Substitutions in a minibinder against a DUF1840 protein

The target was a DUF1840 domain-containing protein from Comamonadaceae.

Target sequence: MLYKFKSKVASDVIMLEPNGRQILALWGRTGEESLRKGILLAADMPVAISALEEAIAKEEAQRAQAALEAQEKGEDTTPTGVSLRQRATPLLDMARRSMAAGKDITWGV

Starting binder: DLEEALEEAEEFLKEFMEEFKEEFEEWMKDFDKDKGLIVIFSFEVEGEEIDFILRFYPNEDDVSFDEVKERIRKKAIFLVKLIIKLKKR

Backbone model:
């Protein structure tokens, strides 16, 4: 299943279900109908942006702690996979543009 | 095993492309050419998560589904090869 996020002032963003579901959960959408379609109002962009930034900071702290523990054991500390910051950045950009323009974000049309 | 990883990736890409084609065609119909399209793609091969972002902007001539599909496929295959090579080291 694909998620398509739309705003009048930003590029459409298409994500696979695991990534899209992760984002929507951070925005408080966890029910099946609200995952399938919904709206994030312009007035709510500051809260939505903060939620993404807090989740990103939390993951970065967790990765830093895991890297320290691996280093103490003499294990490989090379990061694997794409970070939440990388996956969320297009939606952070969309939310910031939408907030500045007074526009909403929608998914599922 | 590289060949197995590539086969997993190709099978996943076939399933993705079937869903993506419909979304791409809707984007083209309702598209404001000043905005573009961003695709965040992820899948798992041999326990490794492969992620990438592709950006398609209105200034690019000849943006068609076949061209977008080939760009996604080439990028995914490149990343599978890279990750398998790194695991051997």

All structures and binding effects described here were predicted from computer models of the interface, and none was measured.

Think of the first step, E23Q with D51N, as a predicted downgrade to binding. Glu23, in the binder's first helix, had formed a salt bridge with target Lys4, and Asp51, in its second strand, with target Arg87. Gln23 turned to target Leu2 instead, while Asn51 merely rested against target Val82 and Arg87. Lost charge pairing may have contributed, but the two effects could not be separated.

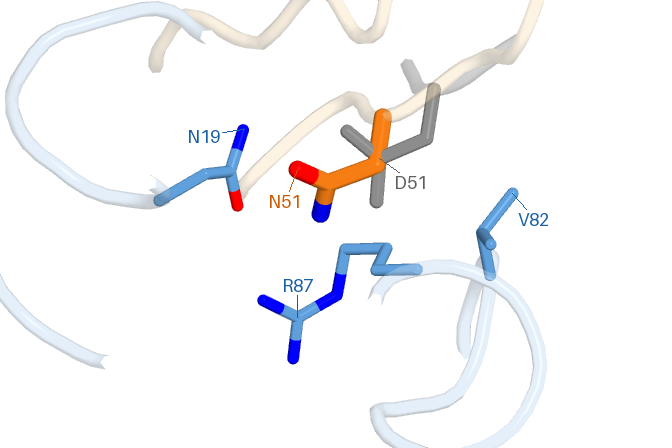
D51N near target Asn19, Val82 and Arg87, with the old side chain gray, the new one orange and target residues blue. The close-ups each come from a single predicted structure, whose polar contacts are dashed; some don't hold up in repeat predictions, and the text doesn't count them.

In the N59K variant, predicted recognition of the target was essentially intact. Neither side chain at this loop position made a lasting contact, and small gains and losses elsewhere apparently balanced. The starting binder remained the best design so far.

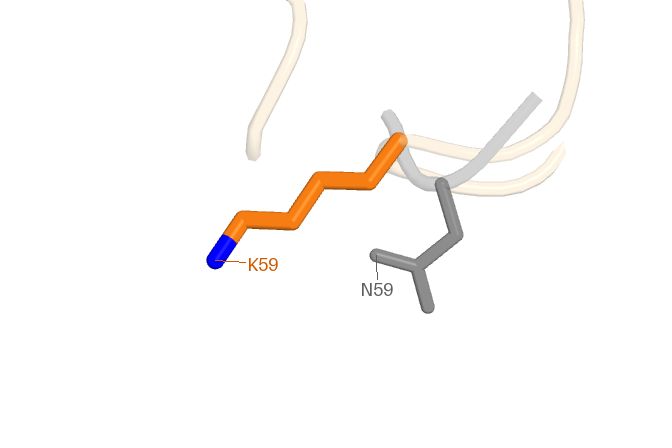
N59K, with no target residue near enough to draw.

Relative to the starting binder, E19Y with L37E was predicted to bind far worse, and no reliable complex emerged. Glu19, in the first helix, had lain against target Met1 and Leu2, hydrogen bonding to the Met1 backbone. Leu37, in the first strand, had covered target Asp12 and Ile14. A glutamate there could be repelled by Asp12, though the bulky tyrosine may also have mattered.

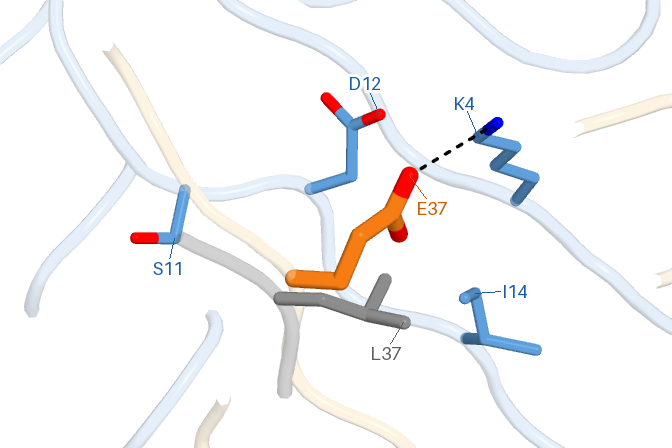
L37E beside target Lys4, Ser11, Asp12 and Ile14.

With L37R alone, predicted binding weakened drastically, again without a dependable binding mode. Arginine might in principle have paired with target Asp12, but it replaced a nonpolar contact with target Ile14. With both charges faring badly, I read binder position 37 as needing a hydrophobic side chain.

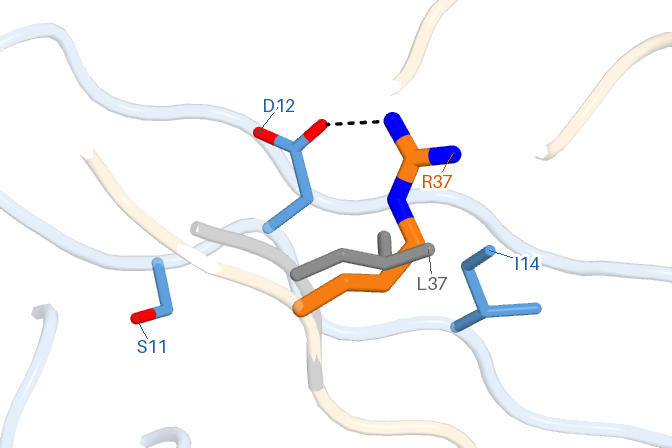
L37R beside target Ser11, Asp12 and Ile14.

Think of E19R with F41Y as a large predicted downgrade. The model could not place this variant with confidence. Arginine put a positive charge where Glu19 had met the target's N-terminus, and tyrosine added a hydroxyl to a first-strand ring that had leaned on target Leu16. Either could have been responsible.

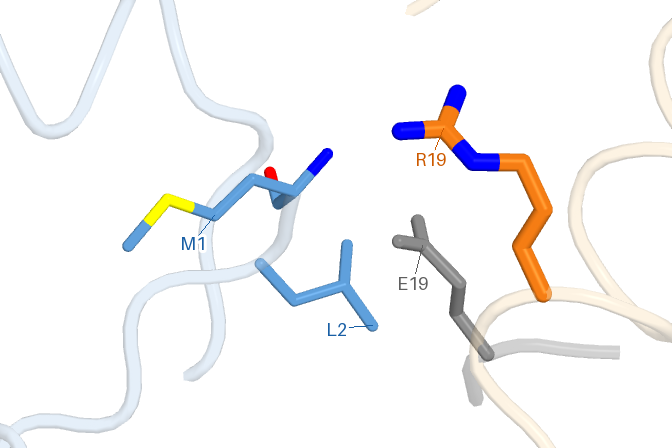
E19R near target Met1 and Leu2, with the variant overlaid on the earlier design's pose.

In the variant with V39I and S42E, both in the first strand, predicted recognition was better. Ile39 only grazed target Ile14, as valine had, and Glu42 kept the serine's hydrogen bond to target Asn19. Elsewhere, binder Lys35 gained a salt bridge to target Asp12, while binder Asp51 lost its bridge to target Arg87. These contacts did not clearly explain the gain or assign it to either substitution. The pair was carried forward.

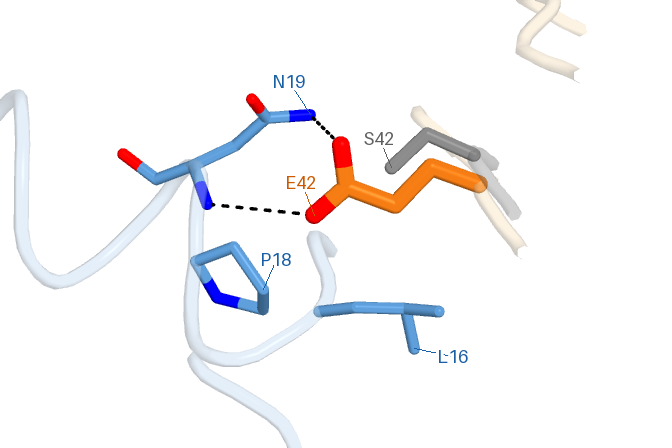
S42E near target Leu16, Pro18 and Asn19.

Relative to this new best design, D51G was predicted to bind better, and it too was kept. Asp51 had been touching target Val82 and hydrogen bonding to its backbone. Gly51 instead made a main-chain hydrogen bond with target Thr80, and binder Glu42 now reached Val82 and formed a salt bridge with target Arg87. Removing the side chain probably let the target loop approach the second strand and left Arg87 to a better-placed acid.

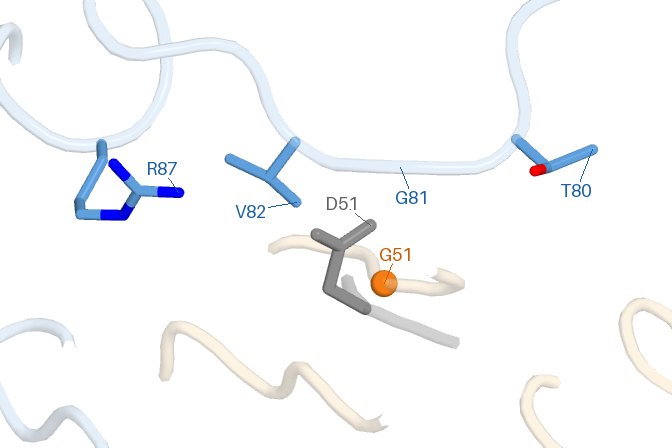
D51G with target Thr80, Gly81, Val82 and Arg87.

With F31E, predicted binding improved, giving a new best design so far. Neither residue held a stable contact from this loop after the first helix, so the effect was presumably indirect. Binder Asp32 gained a salt bridge with target Lys8, and Lys35 exchanged contacts with target Ser7 and Lys8 for a backbone hydrogen bond to Ser11. The loop may have settled more favorably, even though binder Asp30 came close to the like charge of target Asp12.

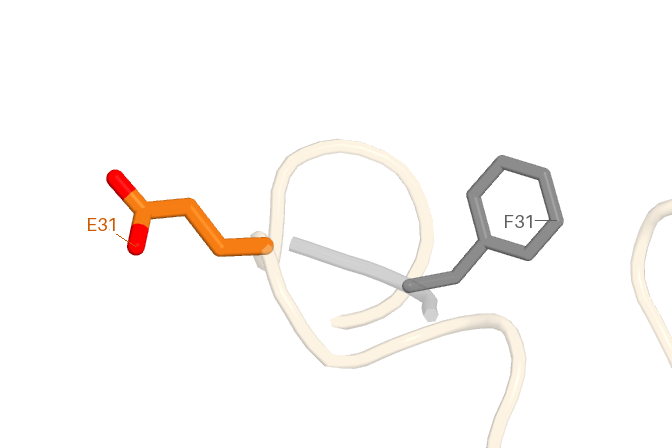
F31E, with the old binder overlaid on the new pose and no target residue near enough to draw.

Think of I38T with I53T as a predicted downgrade. Ile38, in the first strand, had packed against target Ser11, Val13 and Pro90. Threonine kept its main-chain pairing with target Asp12 and Ile14, still touched Val13 and Pro90, and hydrogen bonded to Ser11. In the second strand, Thr53 only brushed target Gln86, on which isoleucine had rested. The smaller, more polar pair probably buried less nonpolar surface, and neither was kept.

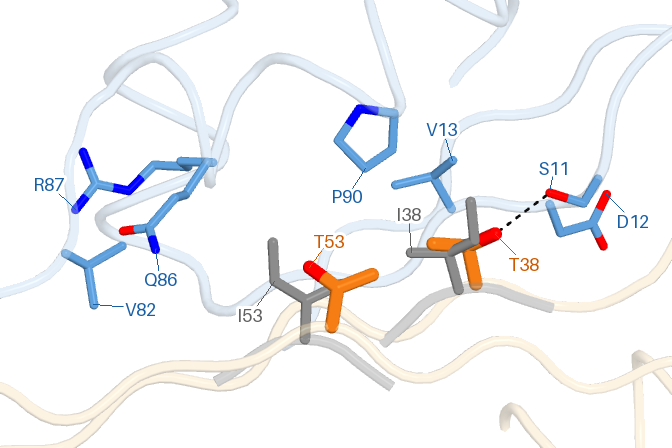
I38T and I53T among target Ser11, Asp12, Val13, Val82, Gln86, Arg87 and Pro90.

In the E49H variant, predicted recognition was about the same. Glu49, in the second strand, had used its backbone to bond with target Thr80 and Gly81. Histidine kept the Thr80 bond, lay against Gly81 and bonded to the backbone of target Val82. This looked like an even trade, and Glu49 stayed.

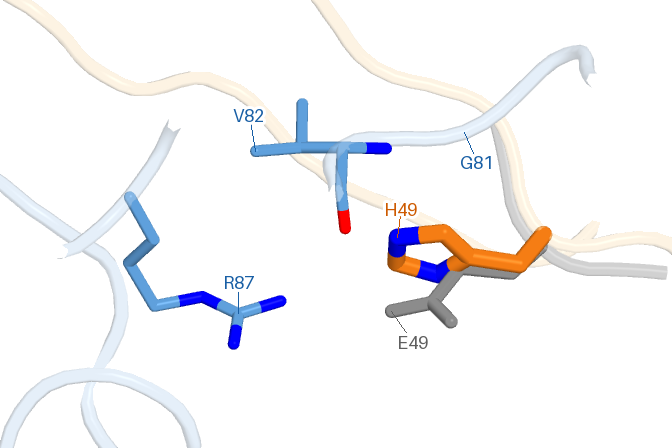
E49H near target Gly81, Val82 and Arg87.

Relative to the best design so far, W27N was predicted to bind worse. The tryptophan, in the first helix, had packed against target Asp12, and asparagine offered a hydrogen bond to it instead. A small polar contact that competes with water was probably poor compensation for the broad indole ring.

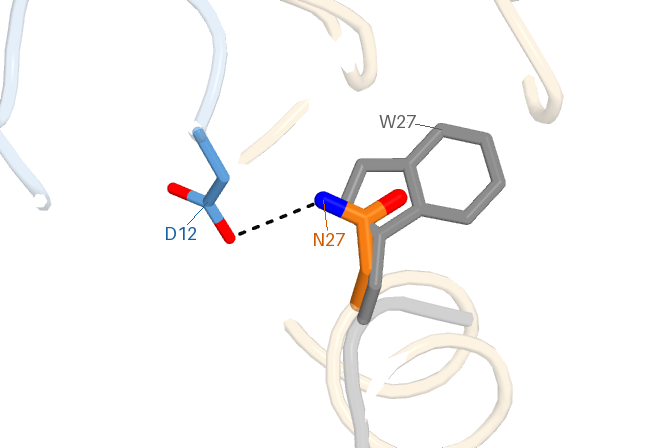
W27N beside target Asp12.

With E23D, predicted binding weakened. Aspartate retained the salt bridge to target Lys4 and also touched target Ile14, so no lost contact explained the result. The shorter side chain may have paired less comfortably, and aspartate is generally less suited to a helix. Glu23 stayed.

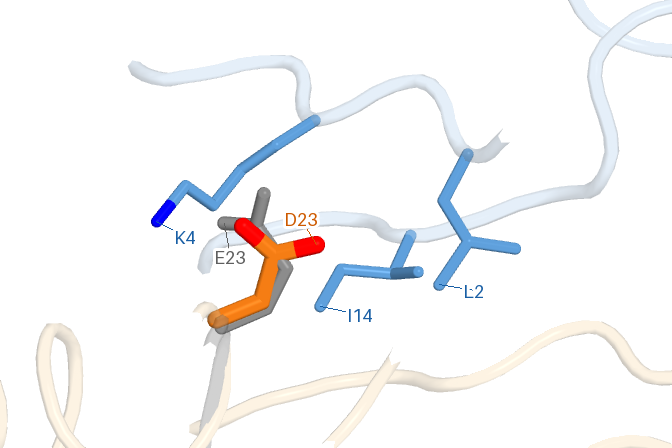
E23D with target Leu2, Lys4 and Ile14.

Think of I40Q with R55E as a predicted downgrade. Ile40, in the first strand, had packed on target Met15 and Arg87. Glutamine kept the main-chain bond to target Ile14 and gained a hydrogen bond to target Asn19, but left Met15. Position 55, in the second strand, had no persistent contact either way. Binder Glu49 and Gly51 also lost their bonds to target Thr80, so the cost may have extended beyond the substituted sites.

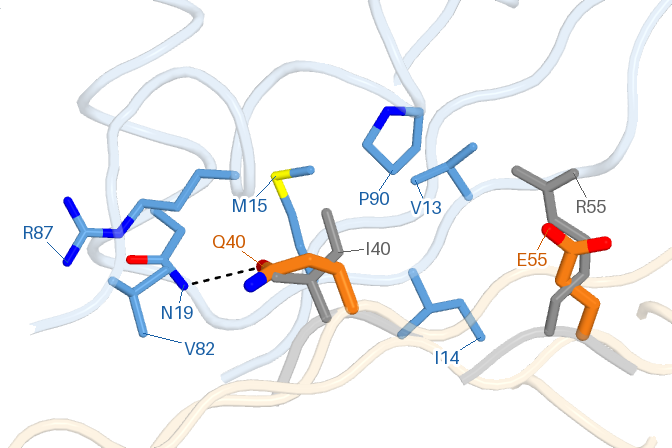
I40Q and R55E, shown with target Val13, Ile14, Met15, Asn19, Val82, Arg87 and Pro90.

In the I50N variant, predicted recognition was poorer. Ile50, in the second strand, had only skimmed target Thr80 and Gly81. Asparagine bonded to the Gly81 backbone, but binder Glu49, Gly51 and Ile83 all lost their hold on Thr80. The new polar contact seemed to come at the expense of the existing fit to this loop.

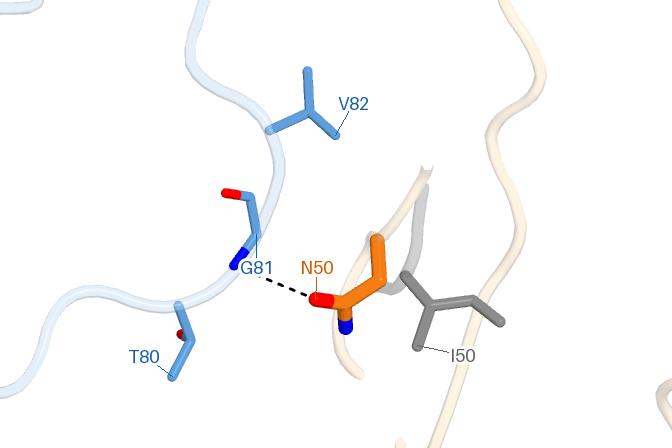
I50N near target Thr80, Gly81 and Val82.

Relative to the best design so far, I50L was predicted to bind about equally well. Leucine packed more fully on target Thr80 and left the neighboring bonds in place. Staying hydrophobic apparently preserved the arrangement without improving it, and Ile50 was retained.

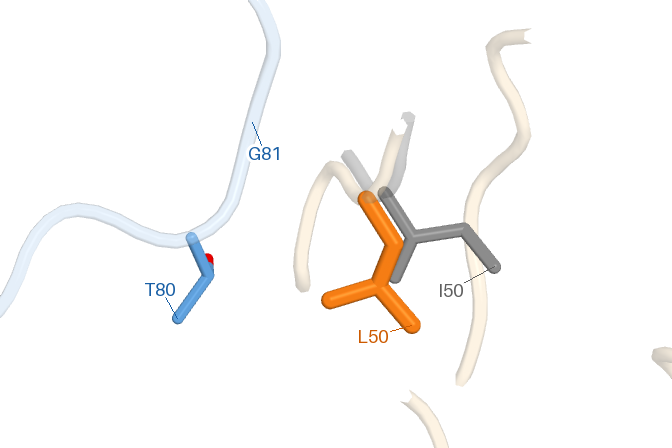
I50L near target Thr80 and Gly81.

With I40Q and L86R together, predicted binding weakened. This time Gln40 kept its packing on target Met15 and Arg87 and added a bond to the Arg87 backbone. Leu86, in the binder's second helix, had rested on target Thr78; arginine kept that contact, bonded to its backbone and formed a salt bridge with target Asp76. Binder Trp27 lost contact with target Asp12, but otherwise the contacts did little to explain the decline. Gln40 had now appeared in two weaker variants, though never alone.

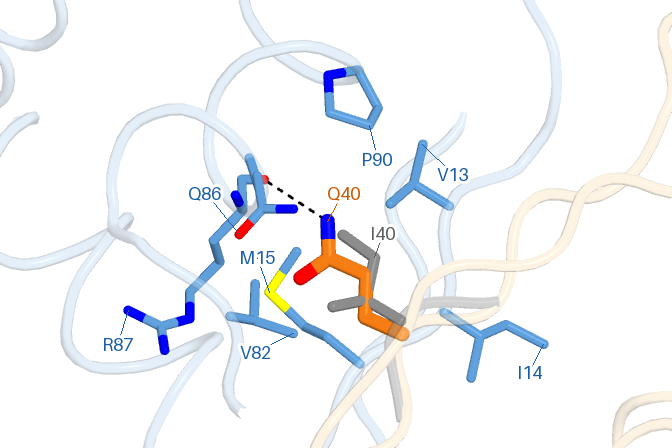
I40Q among target Val13, Ile14, Met15, Val82, Gln86, Arg87 and Pro90.

Think of L82F as a neutral substitution for predicted binding. Leu82, in the second helix, had hardly reached target Thr80, whereas phenylalanine lay against both Thr78 and Thr80. Extra contact with this polar loop seemed to be worth little, and leucine stayed.

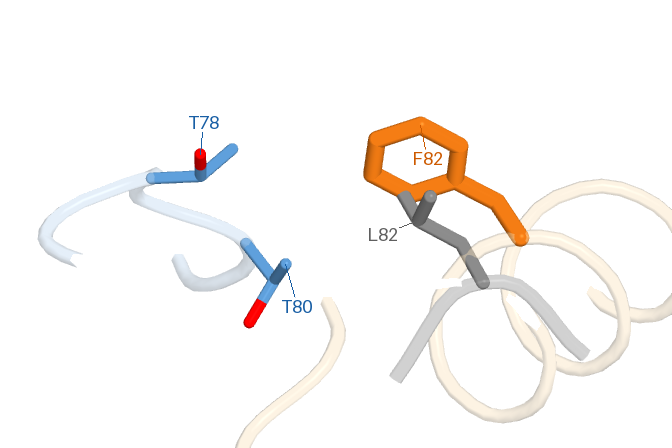
L82F beside target Thr78 and Thr80.

In the I53L variant, predicted recognition was intact. Leucine kept the isoleucine's contact with target Gln86 and extended to target Val82 and Pro90. Either aliphatic shape apparently suited this second-strand site, and the substitution was not adopted.

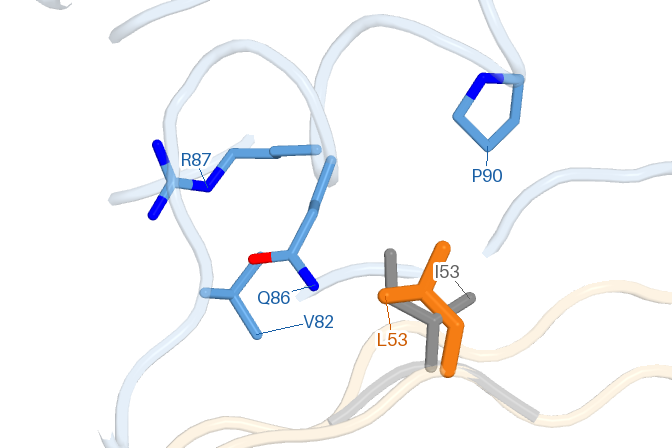
I53L with target Val82, Gln86, Arg87 and Pro90.

The best design overall carried F31E, V39I, S42E and D51G. It was predicted to bind far better than the starting binder, with a confidently modelled interface.

Final binder: DLEEALEEAEEFLKEFMEEFKEEFEEWMKDEDKDKGLIIIFEFEVEGEEIGFILRFYPNEDDVSFDEVKERIRKKAIFLVKLIIKLKKR

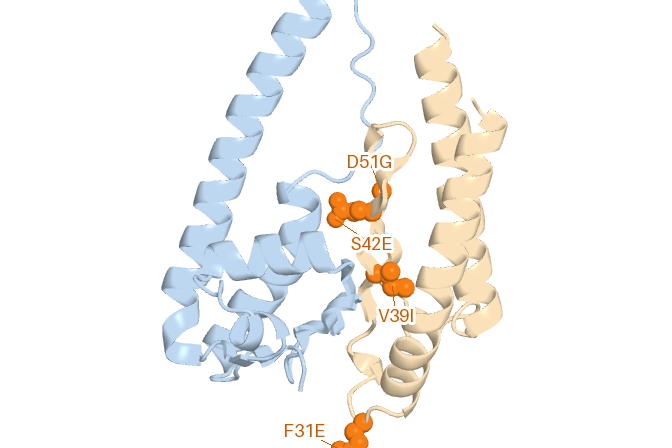
The final complex, with the target pale blue, the binder pale orange and side chains that differ from the start as orange spheres.

For this target, the predictions favor a binder that pairs its backbone with target Asp12 and Ile14, here through Gly36, Ile38 and Ile40, and surrounds that pairing with hydrophobic side chains. The clearest case was binder Leu37 against target Ile14. Ile38 against target Val13 and Pro90, and Ile40 against target Met15, also looked worth keeping, although both were changed only alongside other substitutions.

Along the binder's first helix, the predictions favor glutamate at 23 for target Lys4 and a large ring at 27 over target Asp12. Binder Phe12 and Phe16 covered target Leu16 but were never varied, and both variants that replaced Glu19 fared very badly, each with a second change. In the following loop, glutamate was preferred to phenylalanine at 31. At the other end of the interface, the models favor glutamate at binder position 42 facing target Asn19 and Arg87, glycine at 51 against target Thr80, and isoleucine or leucine at 50 and 53.

The predictions argue against charge at binder position 37, shortening the acid at 23, and trading nonpolar side chains at the interface for polar ones. Such trades often produced a new hydrogen bond in the model and still gave weaker predicted binding.